The nanobody covered a patch of β-strands and neighbouring loops on the von Hippel-Lindau tumor suppressor, an E3 ubiquitin ligase component, from Reduviidae. The strands presented a surface rich in tryptophan and tyrosine, and the target's basic N-terminal stretch also contributed to the site. All structures and binding outcomes described here were computed from models of the complex rather than measured.

Target sequence: MASRNRHRLDDAFYRFKNCSRFTVNVYWSTPSGLVYYNCLASEQFLDVNTYETHTWVFVNVENGNRLWADGCFEFCANSWKKELSLAKESGLLDESHLEPFRKLVKITYPMHNLTHLAMEAVRDTNISFEDVDKLEIPVTLQSDLRKMILTKRCAQLHNRECNCLTKLFKIFNHQF

Starting nanobody, numbered sequentially along the chain: EVQLVESGGGLVQAGGSLRLSCVASGIDISYNPMAWYRQPPGNERDWVATIALDSTNYADSVKGRFTVSRDNAKNTLYLQMNSLEPEDTATYYCWDQYNNIWGQGTLVTVSS

Predicted structure:
Amino acid sequence: MASRNRHRLDDAFYRFKNCSRFTVNVYWSTPSGLVYYNCLASEQFLDVNTYETHTWVFVNVENGNRLWADGCFEFCANSWKKELSLAKESGLLDESHLEPFRKLVKITYPMHNLTHLAMEAVRDTNISFEDVDKLEIPVTLQSDLRKMILTKRCAQLHNRECNCLTKLFKIFNHQF
Amino acid sequence: EVQLVESGGGLVQAGGSLRLSCVASGIDISYNPMAWYRQPPGNERDWVATIALDSTNYADSVKGRFTVSRDNAKNTLYLQMNSLEPEDTATYYCWDQYNNIWGQGTLVTVSS
């Protein structure tokens, strides 16, 4: 067998629309880290031609909080043919649609519980790590708060090309 | 065998131009986010440019002077460097960010 050529990945076409009130960095998530792709202000959209299996994450530029894309923190691309088939199965498109399908993907702020929202408020007071230890809250919440503070500092200092967000997201296994 | 091989470095006068090439073998870089980094003598490696799908991004120090591109048919990444300055003197590396593979580097020296 002569061919050992690279396999072509299946094309995937999306429109990422930032439906949150925040400015969002768009990252291509790879096994070796996050790759900055673009930035979206509130209500802006970006057309992305990507490939099946590529994964995408969306991050608030000011504090490093992760946003949802279609209700998930990590968006995994499907081929446009798979997306079209799913849309037809759900009755959203008629069976005669033949153009390459571009799926709208809404970026939204996650539905957080009150404890998380309160911790965001405390983080945003610019509390120091030393002062976190003084808070009369459970140790597990102190740990989560320190992680949120580190993530915010990383986002502010190393916005686009820094690998510190990659390390924090992987080490903490959190979707802030 | 998987490798990235940079070429096109050399000595150039300030204000001149060079085009660096990074040829990939053993892997297909067509779908991968690729980057150029440079290491000035005695300093840390600095980011220069990234190409990811149809998006390109540049360090502020090189915006408007450098252009990253690729030719998927040749499995090759390029860095076009114009209006070179002595501060651009460095060893230039290409990086496959998806697979975390670095090239061996090519030296660029910009004389005043």

In the starting model, the binder's CDR1 met the target's N-terminal stretch as well as Trp28, Val35 and Tyr51. CDR2 lay across the aromatic strands, and CDR3 rested near target Thr30, Pro31 and Ser32. Each mutant was made from, and compared with, the baseline, meaning the best design up to that point.

Predicted binding with Y98E roughly held. The binder's Tyr98, in CDR3, had rested against target Thr30 and Pro31, whereas glutamate only grazed those residues and Ser32. The ring's packing therefore seemed replaceable by a polar side chain, but without a clear gain the substitution was not kept.

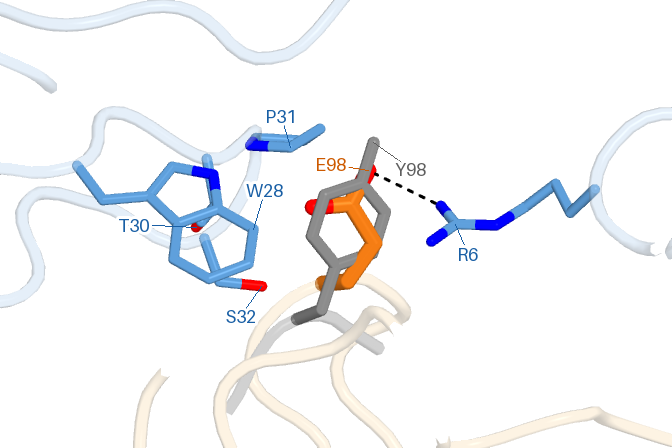
Y98E near target Thr30, Pro31 and Ser32, with the old side chain in gray, the new one in orange and target residues in blue. In every panel, a dashed line is a polar contact in that particular model; a bond that most other predictions lack is treated as absent in the text.

Carrying L53Q, the binder was predicted to bind the target far less readily. Its Leu53, in CDR2, had nestled among target Trp28, Tyr37, Thr50, Tyr51 and Trp56, and the mutant could not be placed reliably. A polar amide probably paid too much to shed its water in such aromatic surroundings.

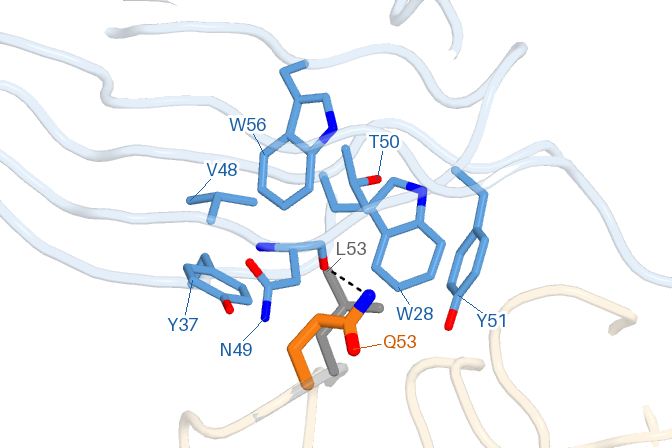
L53Q among target Trp28, Tyr37, Thr50, Tyr51 and Trp56.

When D28N was set against the baseline, the advantage in computed binding went to the baseline by a wide margin. The binder's Asp28, in CDR1, had lain against target Arg6, and no dependable complex emerged with asparagine. Since this substitution preserves size while removing charge, attraction to the arginine may have mattered.

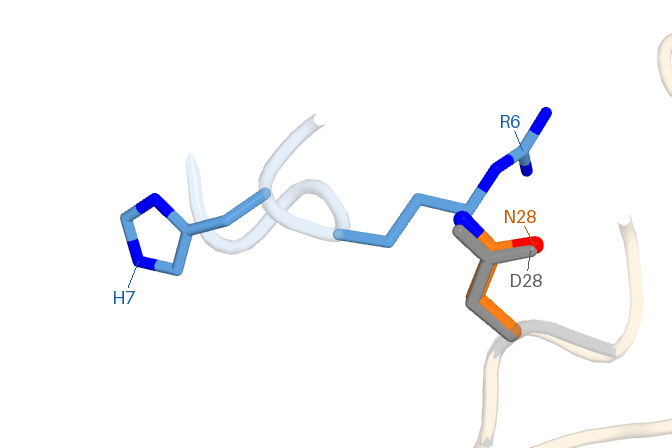
D28N, overlaid on the baseline pose, beside target Arg6 and His7.

The predicted affinity conferred by D28E trailed far behind that of the baseline. Glutamate retained the negative charge that had faced target Arg6, yet the mutant's position on the target was uncertain. Charge alone was apparently insufficient, and aspartate's shorter reach, or its influence on the shape of CDR1, may also have counted.

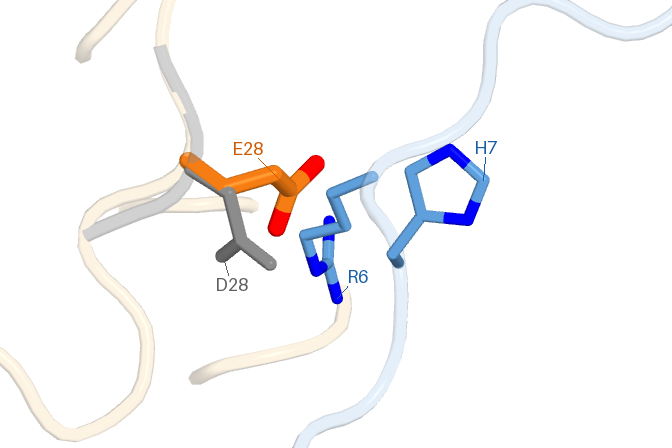
D28E, overlaid on the baseline pose, with target Arg6 and His7.

Given Q97S, binding was expected to be greatly diminished. The binder's Gln97, in CDR3, had touched target Val35 and hydrogen-bonded through its own backbone to target Ser32. The mutant gave no trustworthy arrangement. Serine could in principle make the same backbone bond, so its side chain may simply have been too short to add useful contact.

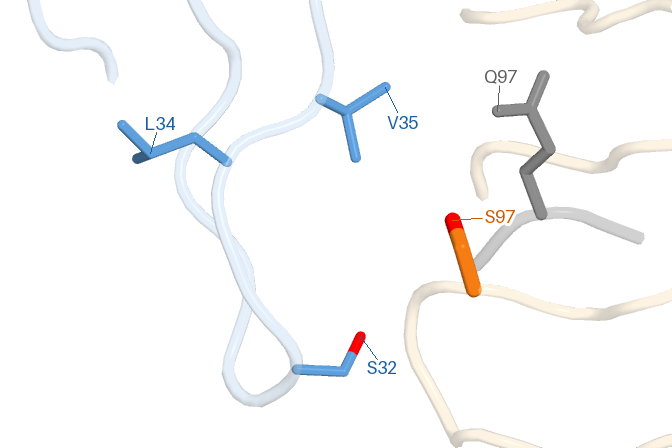
Q97S next to target Ser32, Leu34 and Val35.

Modelled binding with L53G worsened sharply. Glycine removed the binder side chain that had filled the space among target Trp28, Tyr37, Tyr51 and Trp56, and no convincing complex remained. An unfilled hollow and a more flexible CDR2 were both plausible costs.

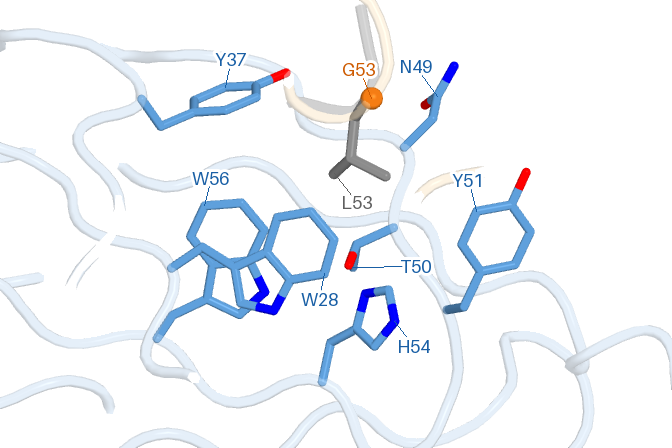
L53G, superposed on the baseline pose, amid target Trp28, Tyr37, Tyr51 and Trp56.

With L53F, the binder was expected to engage the target much less readily. Phenylalanine kept this CDR2 position hydrophobic, but leucine's contacts with the target's aromatic cluster gave way to an unresolved placement. The larger, rigid ring probably did not fit, suggesting that the site selected for shape as well as hydrophobicity.

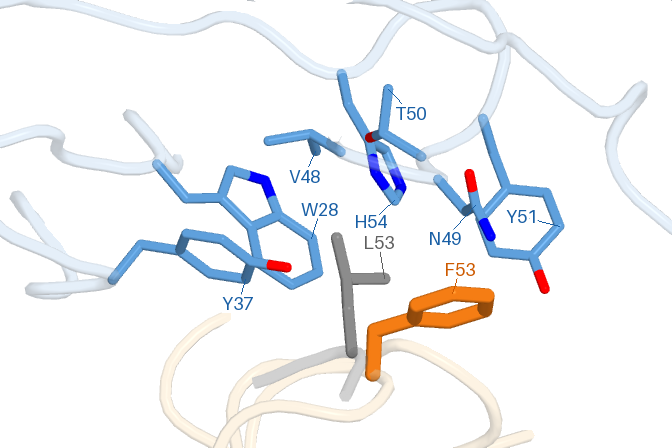
L53F, superposed on the baseline pose, near target Trp28, Tyr37, Thr50 and Tyr51.

Between S55P and the baseline, predicted binding strongly favored the baseline. The binder's Ser55, in CDR2, had leaned on target Tyr37 and hydrogen-bonded to its backbone, while the mutant had no well-defined binding mode. Proline offers neither a hydroxyl nor a backbone NH and restricts loop geometry, so it likely disrupted that bond.

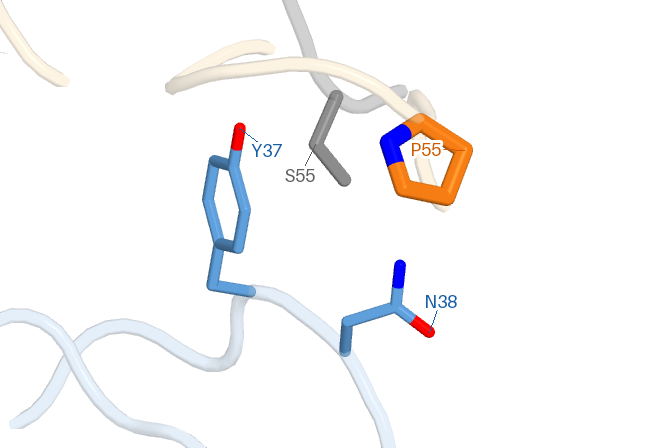
S55P, laid over the baseline pose, beside target Tyr37 and Asn38.

The computed affinity with L53P fell far short of the baseline's. Where the binder's leucine had reached into the target's aromatic cluster, no contacts could be assigned with confidence. Proline is nonpolar, but its ring folds back onto the backbone, and it probably left the hollow underfilled or distorted CDR2.

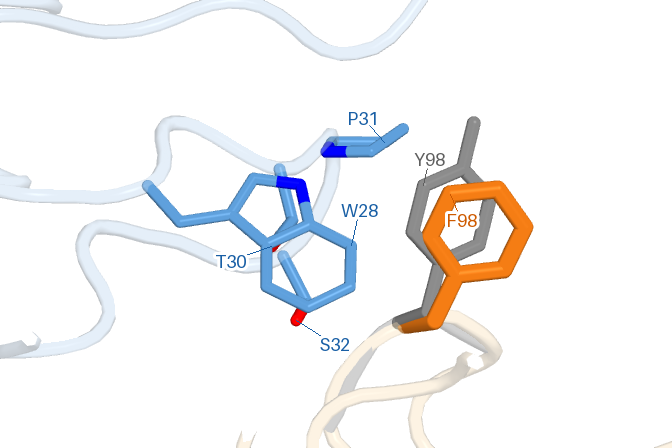
Y98F, laid over the baseline pose, near target Trp28, Thr30, Pro31 and Ser32.

That proline mutant had been directly preceded by Y98F, for which expected binding was also greatly diminished. The binder's Tyr98 had contacted target Thr30 and Pro31, and deleting only its hydroxyl left no reliable complex. The contacts did not explain this. Because glutamate had been tolerated, a need for some polar group at this position was a tentative reading. Neither Y98F nor L53P was kept.

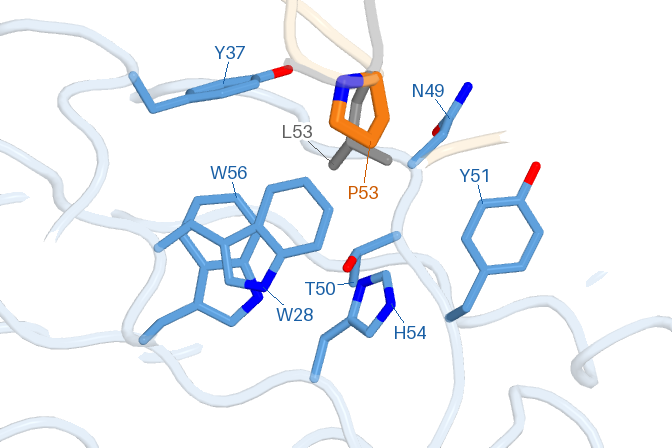
L53P, laid over the baseline pose, among target Trp28, Tyr37, Tyr51 and Trp56.

Predicted binding with D54W worsened greatly. The binder's Asp54, in CDR2, had only brushed target Tyr37, yet the tryptophan mutant could not be positioned with any certainty. The bulky indole may have crowded the strands or disturbed the turn carrying the binder's Leu53 and Ser55.

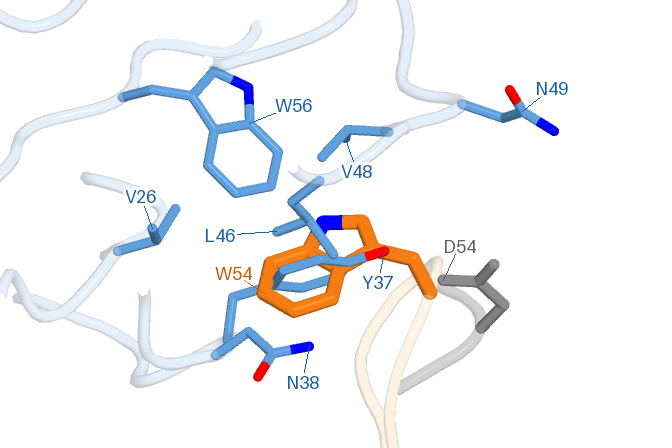
D54W, overlaid on the baseline pose, near target Tyr37, Asn38, Val48 and Trp56.

Bearing Q97N, the binder was predicted to bind the target more readily. Asparagine preserved the hydrogen bond from the CDR3 backbone to target Ser32, gave up glutamine's contact with target Val35 and gained a hydrogen bond to target Thr30. An amide one methylene closer to the backbone apparently suited the distance to that threonine. This mutant replaced the starting design as the baseline.

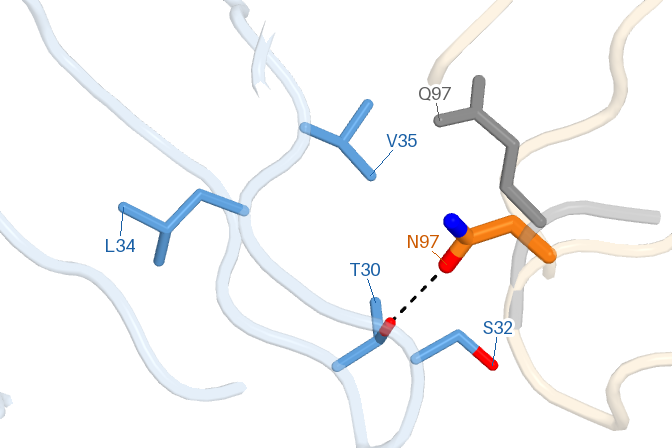
Q97N beside target Thr30, Ser32, Leu34 and Val35.

Comparing P33R with the new baseline gave the baseline a large advantage in modelled binding. The binder's Pro33, in CDR1, had sat against target Trp28, Thr30 and Val35, and arginine yielded no credible placement. A long, charged side chain was probably hard to accommodate on this close, largely nonpolar patch.

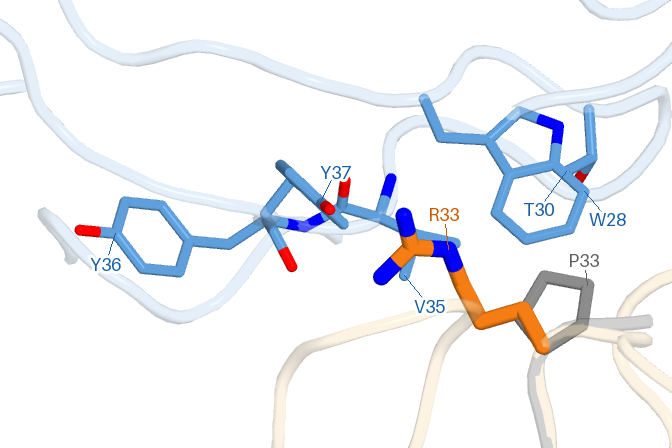
P33R, superposed on the baseline pose, with target Trp28, Thr30 and Val35.

The predicted affinity conferred by S30R far exceeded that of the baseline. The binder's Ser30, in CDR1, had made no lasting contact with the target, whereas arginine reached target Tyr51 and lay against it. Arginine's long chain and flat, cationic tip pair well with aromatic rings, which plausibly accounted for the gain. S30R joined Q97N in the baseline.

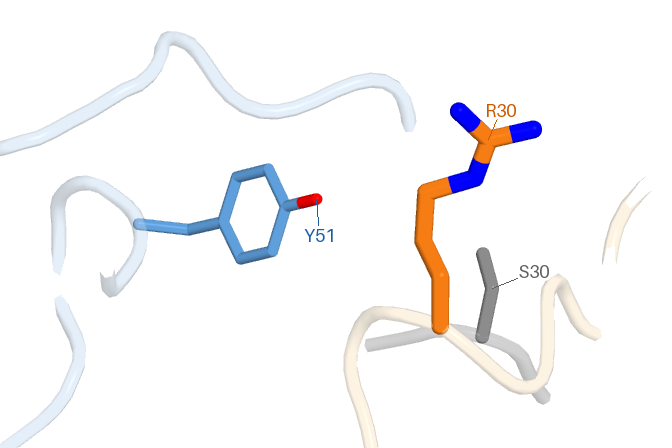
S30R beside target Tyr51.

Given P33L, the expectation was for much weaker binding. The binder's proline had still been seated on target Trp28, Thr30 and Val35, and the leucine mutant lacked a dependable fit. Since a hydrophobic replacement fared poorly, as the charged one had, proline's compactness or its restraint of the loop seemed the important feature.

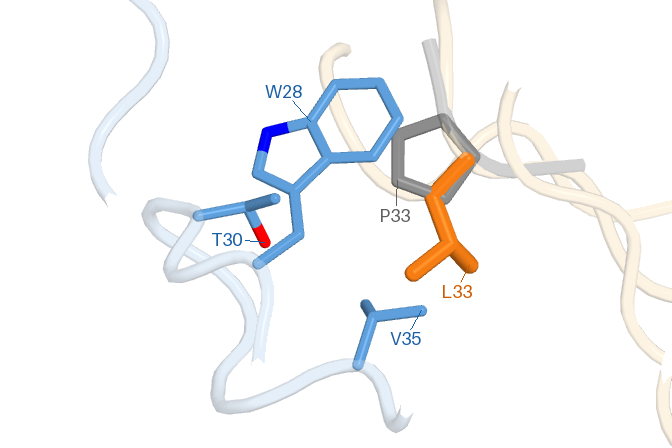
P33L, superposed on the baseline pose, near target Trp28, Thr30 and Val35.

Computed binding with T50I worsened severely. The binder's Thr50, in CDR2, had made only glancing contact with target Val35, and isoleucine left the complex poorly defined. So slight a contact did not explain the loss, although added bulk or the missing hydroxyl might have altered the support beneath the binding loops.

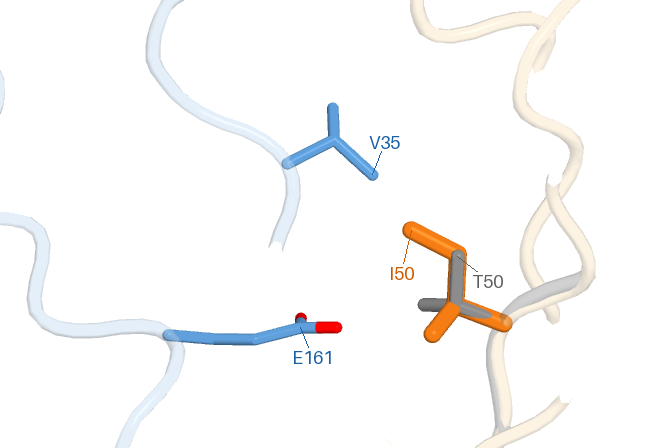
T50I, overlaid on the baseline pose, with target Val35 and Glu161.

The best design overall combined S30R and Q97N, and it was predicted to bind far better than the starting nanobody, through a confidently modelled interface.

Final nanobody: EVQLVESGGGLVQAGGSLRLSCVASGIDIRYNPMAWYRQPPGNERDWVATIALDSTNYADSVKGRFTVSRDNAKNTLYLQMNSLEPEDTATYYCWDNYNNIWGQGTLVTVSS

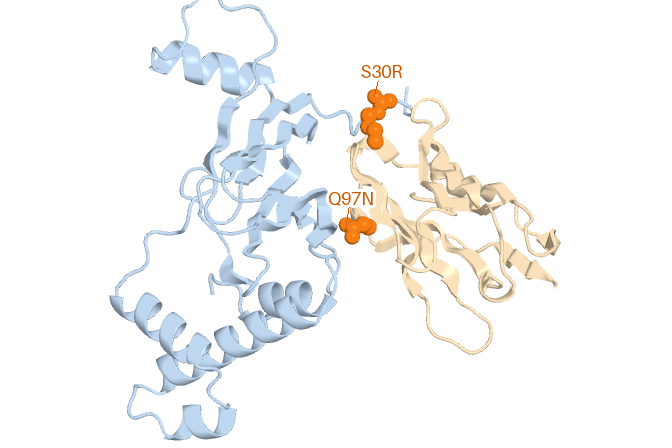
The final complex, with the target in pale blue, the binder in pale orange and the side chains changed by S30R and Q97N as orange spheres.

Taken together, the predictions favored a closely fitted nonpolar centre on the target's aromatic strands. The binder's Leu53 occupied the cluster of target Trp28, Tyr37, Tyr51 and Trp56, while its Pro33 and Ala52 also covered target Trp28. Small polar CDR2 residues flanked this centre, with Asp54 and Ser55 both hydrogen-bonding to target Tyr37 in the final model. The binder's Tyr31, never varied, contacted target Arg8, Leu9, Tyr51 and His54. The predicted gains came from an arginine at binder position 30, long enough to reach target Tyr51, and a short amide at position 97, able to bond to target Thr30.

The predictions also favored keeping the binder's Thr50, a polar group at position 98, and Asp28, although the last was tested only in the starting design and its contact with target Arg6 was not among those of the final model. They argued against changing the size, shape or polarity of binder Leu53, replacing Pro33 with longer side chains, or introducing tryptophan at 54, proline at 55 or serine at 97.